Biochemist: The target is a PqqD family protein from Thermococcus, with this sequence: MEESLLFSPFYKPKIKPLHIISYSDYALCYDYSTGRIFTVNKMGELVLKYSNGSLTIKEIANYVKKDIDEEIDIEIITKDILEFIKHLSKLGLLQNDKEACE

The starting binder is a nanobody, numbered sequentially along its chain: QVQLQESGGGLVQAGGSLRLSCAASGSTSGIDSMGWYRQAPGKQRELVAVIEAMILNYADSVKGRFTISRDNAKNTVYLQMDSLRPEDTAVYYCNATDYSRDGKSYWGQGTQVTVSS

Predicted starting complex, target first:
């Protein structure tokens, strides 16, 4: 069984600076470091907001559940958030998916 | 095994709206993305809208008119289609992809959308 840093219960994701433009059903995100534009749903926008380096994925899931005020299992939200964080890591959008030495 | 059940297709006048639904059942825990493709007569099947995790991807021809959404509790994806045009006429197929099984894709049977003038 192989686990990455992103599966640690102590990991606290921190997103690189993004310019986010909110719409009613989605948000557009501009990545300053690459010039890429990508689109996220409203839950993804909330996850980006909470990924500030101070909250574990489980803590983010709890805040997102409160914000959407829906009857959804916390384990489902947590799994979806973990998958989103992994995707952000592959896009180079996390500041802390490994220690940076420059 | 995953089964996809589509609904919501039909006949609509240009400028009108439809909402497609696709519910996934079976062994759904490995599904990483869900979305919609369409195939018009004599054309190749093309991507319409896909949601992977929380990231959205739309064909250029539908941006601003179609909205994909997912009900996290029900393994169900929706396609809200507004400002429909005759060129949107096609069979719309639901797709789900499980990257844990080498990108195994599952397809619905398709639902016909017909947009008349």
């Amino acid at each position: 069984m192989e686990e990455s840093l992103l599966f640690s219960p102590f990991y606290k994701p921190k997103i690189k600076p993004l310019h986010i433009i909110s719409y009613s059903d989605y948000a557009l995100c501009y990545d300053y470091s690459t010039g890429r534009i990508f689109t996220v749903n409203k839950m993804g926008e909330l996850v980006l907001k909470y990924s500030n380096g101070s909250l574990t994925i489980k803590e983010i899931a709890n805040y997102v559940k409160k914000d959407i005020d829906e009857e959804i299992d916390i384990e489902i939200i947590t799994k979806d958030i973990l998958e989103f964080i992994k995707h952000l890591s592959k896009l180079g959008l996390l500041q802390n998916d490994k220690e940076a030495c420059e | 095994q995953v089964q996809l059940q589509e609904s919501g297709g039909g006949l609509v006048q240009a400028g009108g709206s439809l909402r497609l639904s696709c519910a996934a059942s079976g062994s759904t825990s490995g599904i990483d993305s869900m979305g919609w493709y369409r195939q018009a007569p004599g054309k190749q099947r093309e991507l319409v809208a896909v949601i992977e995790a929380m990231i959205l991807n739309y064909a250029d021809s539908v941006k601003g008119r179609f909205t994909i959404s997912r009900d996290n509790a029900k393994n169900t994806v929706y396609l809200q289609m507004d400002s429909l045009r005759p060129e949107d006429t096609a069979v719309y197929y639901c797709n789900a992809t499980d990257y844990s099984r080498d990108g195994k894709s599952y397809w619905g049977q398709g639902t016909q959308v017909t947009v008349s003038s």

Structural biologist: All the structures and outcomes here are computed predictions, and none has been tested by experiment.

Biochemist: Trial 1 is D32N/M54F/I55Y. What do those binder residues touch, and what happens?

Structural biologist: Asp32 in CDR1 lies near the target's Glu83, another negative charge. In CDR2, Met54 makes a backbone hydrogen bond with the target's Asn41 and nestles among Asn41, Met43, Gly44, Val47, Asp80, Ile81 and Phe84. Its neighbour Ile55 rests against the target's Phe84 and His87. The predicted effect is negative, so the starting design remains the baseline. The variant has no reliable placement on the target, and with three changes at once, none can be singled out.

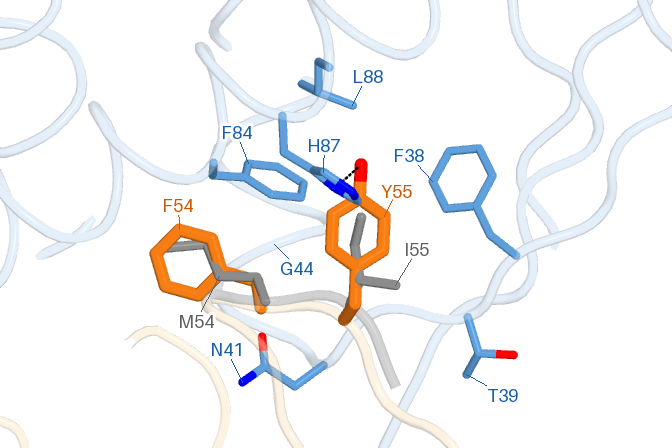
M54F and I55Y near the target's Phe38, Asn41, Phe84 and His87, with old side chains in gray, new ones in orange and target residues in blue. Dashes in these pictures mark polar contacts in a single prediction; the text goes by what most predictions agree on, which may be fewer bonds.

Biochemist: What about L56M in trial 2?

Structural biologist: Leu56, also in CDR2, lies along a target strand, pairing its backbone with Thr39 and touching Thr39, Val40 and Asn41. The change is expected to reduce affinity greatly. No dependable bound structure emerges. Methionine is also hydrophobic, but its longer, more flexible chain may sit poorly there.

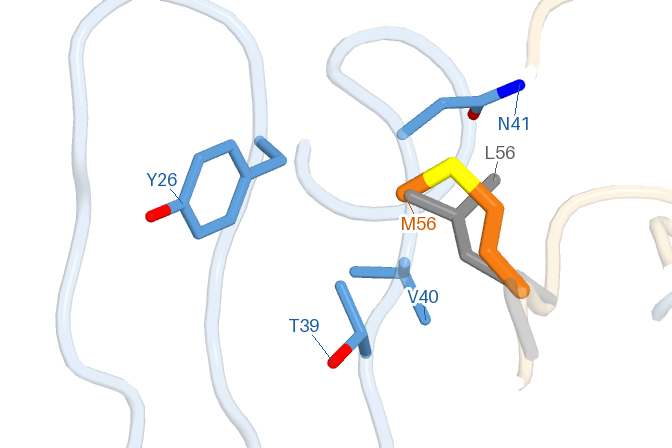
L56M beside the target's Thr39, Val40 and Asn41.

Biochemist: Trial 3 puts a ring at that position, L56F.

Structural biologist: It replaces the same leucine against the target's Thr39, Val40 and Asn41, and is predicted to diminish binding sharply. The binder's position becomes uncertain. Perhaps the ring is too bulky to let the two backbones pair.

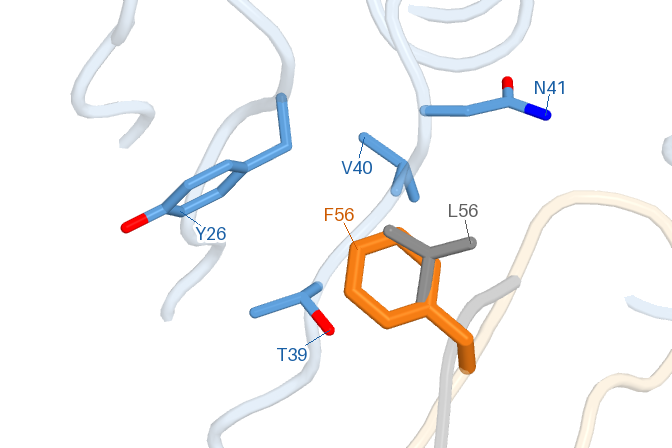
L56F with the target's Tyr26, Thr39, Val40 and Asn41.

Biochemist: How does trial 4, S29A/E52Y/M54L, fare?

Structural biologist: Ser29 in CDR1 only grazes the target's Lys79, and Glu52 in CDR2 just brushes its His87, while Met54 fills the pocket between the target helices bearing Gly44 and Phe84. Together the changes are expected to reduce affinity. There are no trustworthy new contacts to inspect. I suspect M54L, since it alters the most engaged residue, but this trial cannot establish that.

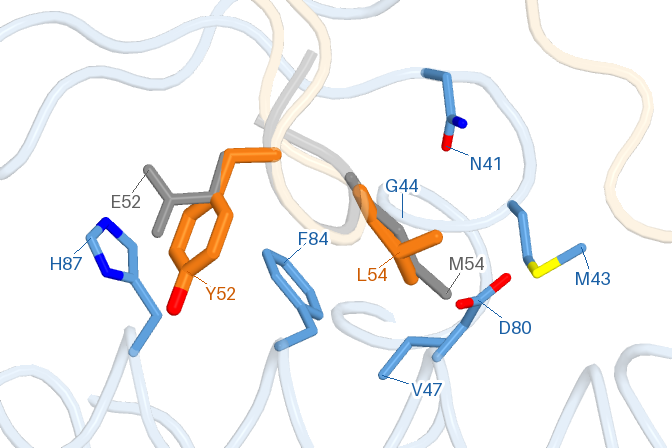
M54L and E52Y among the target's Met43, Gly44, Phe84 and His87.

Biochemist: Trial 5 is L56I, a swap between isomers.

Structural biologist: Again the old residue is the leucine paired with the target's Thr39. The predicted effect is strongly negative, and the complex is left poorly defined. Isoleucine branches closer to the backbone. Taken with methionine and phenylalanine, this suggests the site depends on leucine's particular shape.

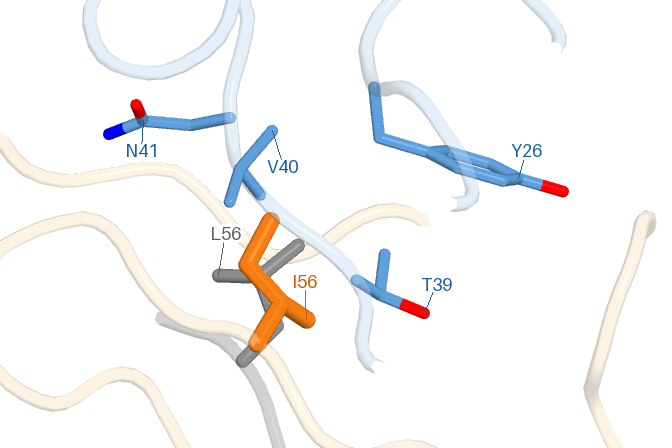
L56I alongside the target's Thr39, Val40 and Asn41.

Biochemist: And trial 6, A53R?

Structural biologist: Ala53 in CDR2 touches the target's Phe84. Predicted binding is about the same, so the change is not kept. Arg53 contacts the target's Glu83, Phe84 and His87 and forms a salt bridge with Glu83, while the binder's Met54 loses touch with the target's Val47. That loss, or the cost of ordering a long charged side chain, may cancel the gain.

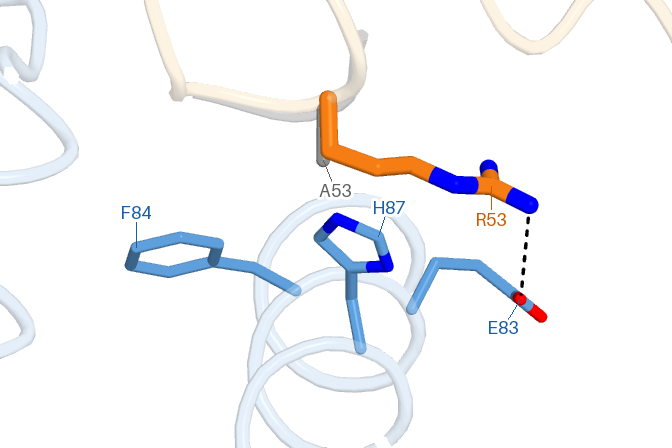
A53R with the target's Glu83, Phe84 and His87.

Biochemist: What does M54I do in trial 7?

Structural biologist: Met54 reaches into the target's helical pocket, as far as Val47 and Ile81. Isoleucine is predicted to diminish binding severely, with no credible docking. A shorter side chain that branches at its base might crowd the entrance while leaving the interior empty.

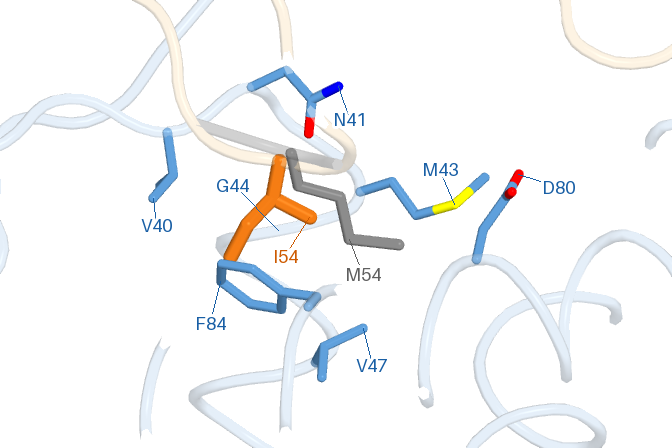
M54I, laid onto the baseline's pose, among the target's Asn41, Gly44, Val47 and Phe84.

Biochemist: Trial 8 combines S29Y/E52Y/L56I.

Structural biologist: The binder's Ser29 and Glu52 skim the target's Lys79 and His87 respectively, and its Leu56 lies against the target strand at Thr39. The combination is expected to reduce affinity substantially. No clear binding mode appears. L56I did similar harm alone and could account for this, so we learn little about the tyrosines.

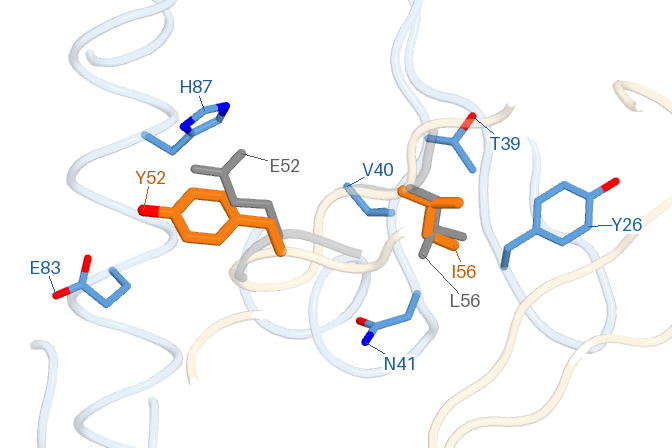
L56I and E52Y near the target's Thr39, Asn41, Glu83 and His87.

Biochemist: What comes of A53V in trial 9?

Structural biologist: The alanine sits against the target's Phe84, and the predicted effect of replacing it is neutral, leaving the baseline as it is. Val53 touches the target's Glu83 as well as Phe84. As with arginine, there seems to be room here, but little reward for filling it.

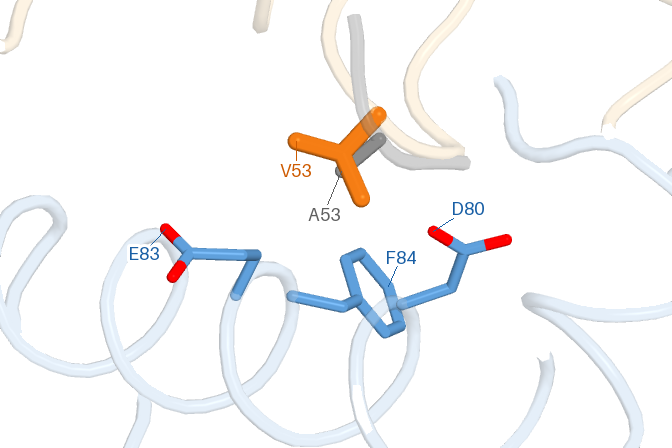
A53V beside the target's Asp80, Glu83 and Phe84.

Biochemist: Trial 10 takes I55Y by itself.

Structural biologist: Ile55 leans on the target's Phe84 and His87. Tyrosine is predicted to diminish binding markedly, and the binder can no longer be placed with confidence. The large ring and its polar tip probably fit this space badly. This change alone could explain trial 1.

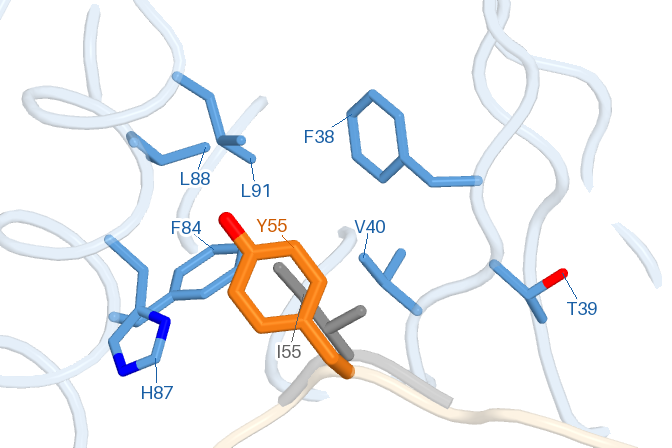
I55Y among the target's Phe38, Phe84, His87 and Leu91.

Biochemist: And S29A/I51F/L56F, in trial 11?

Structural biologist: The binder's Ser29 hardly reaches the target's Lys79, Ile51 in CDR2 has only glancing contact with the target's Asn41, and Leu56 pairs with the target's Thr39. The predicted effect is strongly negative. The bound arrangement is unresolved, as it was with L56F alone, which may be explanation enough.

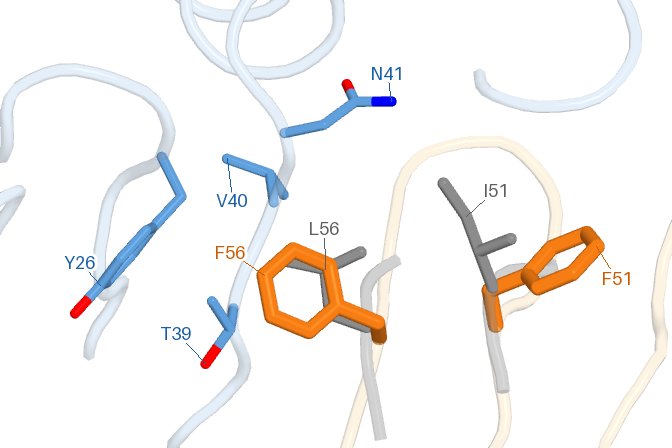
L56F and I51F with the target's Tyr26, Thr39, Val40 and Asn41.

Biochemist: Trial 12 is A53S/M54F/D102G. What happens there?

Structural biologist: The binder's Ala53 touches the target's Phe84, its Met54 occupies the helical pocket, and Asp102 in CDR3 has no consistent target contact. This set is expected to enhance affinity, and all three changes enter the baseline. Ser53 still touches the target's Phe84 and adds a hydrogen bond to its backbone. Phe54 keeps the backbone bond to the target's Asn41 and all the pocket contacts except Val47, while Gly102 remains uninvolved. A rigid ring beside the target's Phe84 and the new hydrogen bond are both plausible contributors, but their shares, and that of the glycine, cannot be separated.

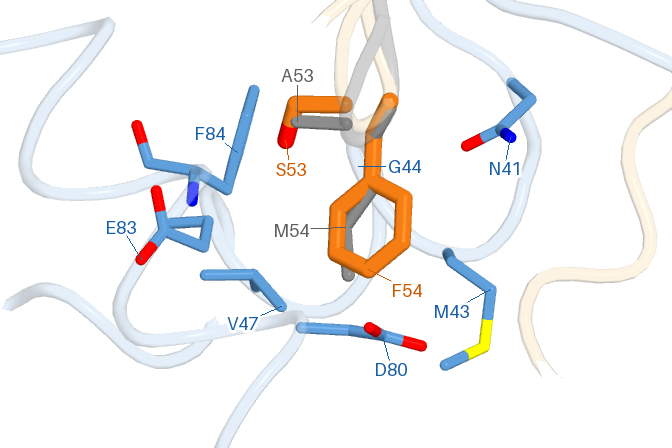
M54F and A53S among the target's Asn41, Met43, Gly44, Asp80 and Phe84.

Biochemist: On that baseline, trial 13 makes I55L.

Structural biologist: Ile55 contacts the target's Phe84 and His87. Leucine is predicted to boost binding and is carried forward. It keeps both contacts and also reaches the target's Phe38 and Leu91. Moving the branch one carbon outward seems to let it span the hydrophobic patch between strand and helix, without tyrosine's bulk.

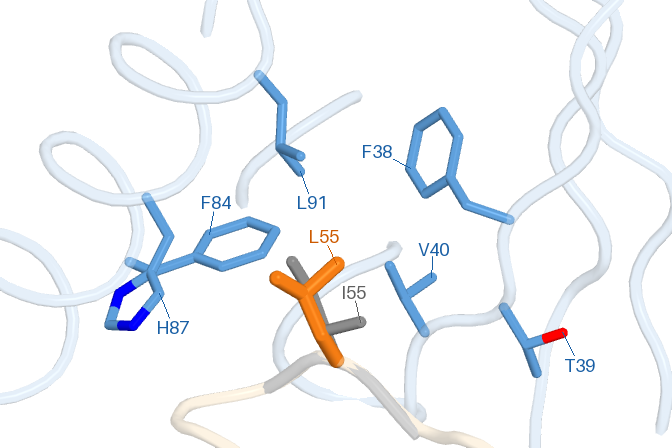
I55L with the target's Phe38, Phe84, His87 and Leu91.

Biochemist: What about Y58L in trial 14?

Structural biologist: Tyr58 in CDR2 makes no lasting contact with the target. The predicted effect is positive, and the change joins the baseline. Leu58 settles against Tyr26 in a target loop, and the binder's framework residue Lys63 now touches that ring too. The smaller side chain may let these surfaces meet, widening the interface.

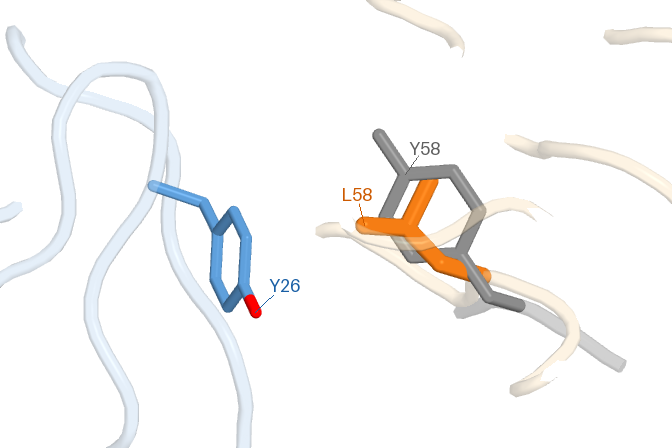
Y58L beside the target's Tyr26.

Biochemist: Trial 15 is F54L.

Structural biologist: Phe54 touches the target's Asn41, Met43, Gly44, Asp80, Ile81 and Phe84. Leucine is expected to reduce affinity greatly, so phenylalanine stays. Leu54 preserves the backbone bond and the other contacts but loses the target's Asp80 and Ile81. It is probably too short to fill the pocket, since methionine and phenylalanine each reach both.

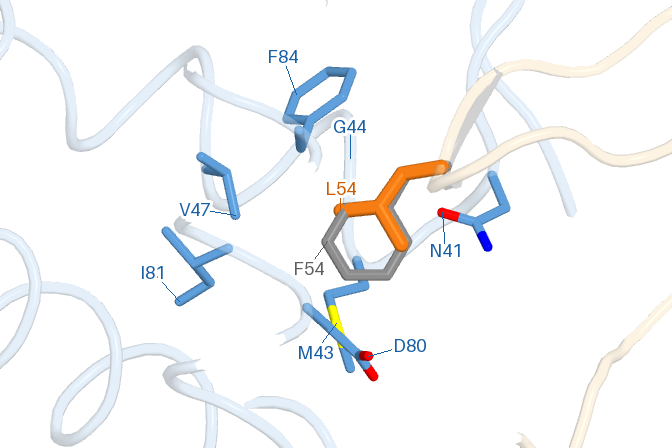
F54L among the target's Asn41, Gly44, Asp80, Ile81 and Phe84.

Biochemist: How does S53E/F54Y/L55V do in trial 16?

Structural biologist: In this baseline, Ser53 bonds to the backbone of the target's Phe84 and touches its His87. The binder's Phe54 fills the pocket, and Leu55 meets the target's Phe38, Phe84, His87 and Leu91. The changes are predicted to diminish binding drastically, and no convincing complex forms. Glutamate might repel the target's Glu83, tyrosine might bury a hydroxyl, and valine might fall short, but the trial does not distinguish these.

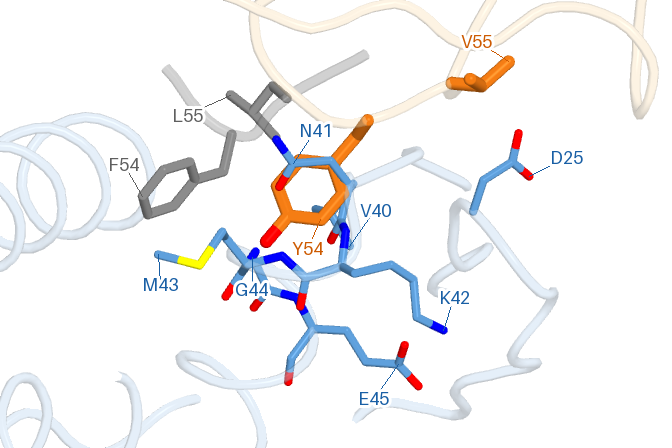
F54Y and L55V, laid onto the baseline's pose, with the target's Val40, Asn41, Met43 and Gly44.

Biochemist: Trial 17 isolates F54Y.

Structural biologist: The phenylalanine ring sits between the target's Gly44, Ile81 and Phe84. The predicted effect of adding a hydroxyl is strongly negative, and the binder's placement becomes unreliable. The pocket likely lacks either the room or a hydrogen-bond partner for that oxygen, which could also explain trial 16.

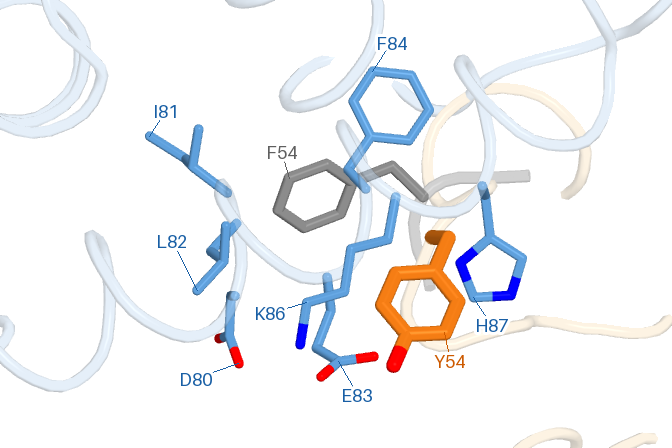
F54Y, laid onto the baseline's pose, with the target's Asp80, Ile81, Phe84 and His87.

Biochemist: And F54R in trial 18?

Structural biologist: Phe54 has mostly nonpolar neighbours, though the target's Asp80 is also among its contacts. Arginine is expected to reduce affinity steeply, and the baseline stands. There is no well-defined structure to read contacts from. Burying a charge probably costs more than the nearby aspartate could repay.

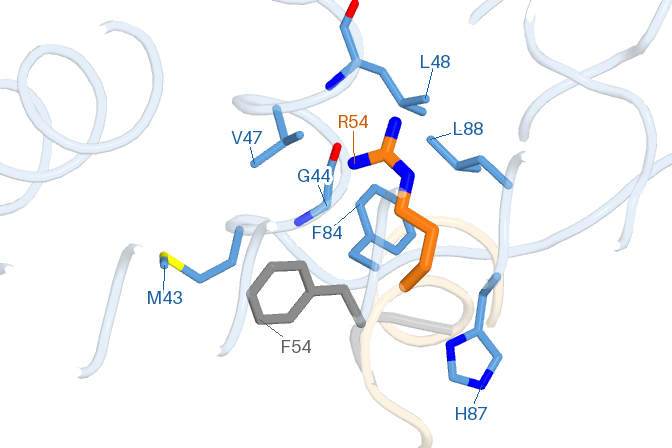
F54R, laid onto the baseline's pose, with the target's Met43, Gly44, Val47 and Phe84.

Biochemist: Which design comes out best overall?

Structural biologist: The one from trial 14, carrying A53S/M54F/I55L/Y58L/D102G. Together these changes are predicted to boost binding greatly over the start, and the interface is modelled with confidence. Its sequence is: QVQLQESGGGLVQAGGSLRLSCAASGSTSGIDSMGWYRQAPGKQRELVAVIESFLLNLADSVKGRFTISRDNAKNTVYLQMDSLRPEDTAVYYCNATDYSRGGKSYWGQGTQVTVSS

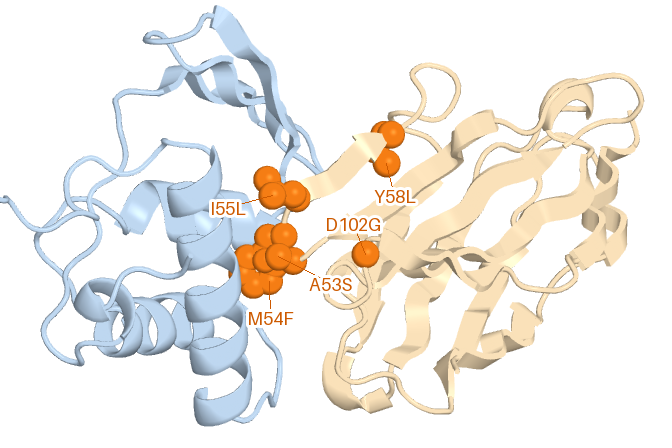
The whole final complex, with the target in pale blue, the binder in pale orange and the side chains that differ from the start as orange spheres.

Biochemist: So what does this target want from a binder?

Structural biologist: The predictions favor an interface carried by CDR2, with the backbones of binder positions 54 and 56 hydrogen-bonded to the target's Asn41 and Thr39. Position 54 needs a nonpolar side chain long enough to reach the target's Ile81, as phenylalanine and methionine do. Leucine is favored at 55 to reach the target's Phe38 and Leu91, at 56 to fit along the strand, and at 58 to meet the target's Tyr26.

Position 53 is more tolerant, and its serine is one of several polar contacts around that core. In the final model, the binder's Glu52, Thr67 and Asn72 also hydrogen-bond to the target's His87, Asp25 and Asp80 respectively, though no trial isolates their value.

The predictions disfavor short branched, hydroxyl-bearing or positively charged residues at 54, tyrosine at 55, and methionine, phenylalanine or isoleucine at 56. Shape appears to matter as much as hydrophobicity here, since even exchanging leucine and isoleucine can transform predicted binding.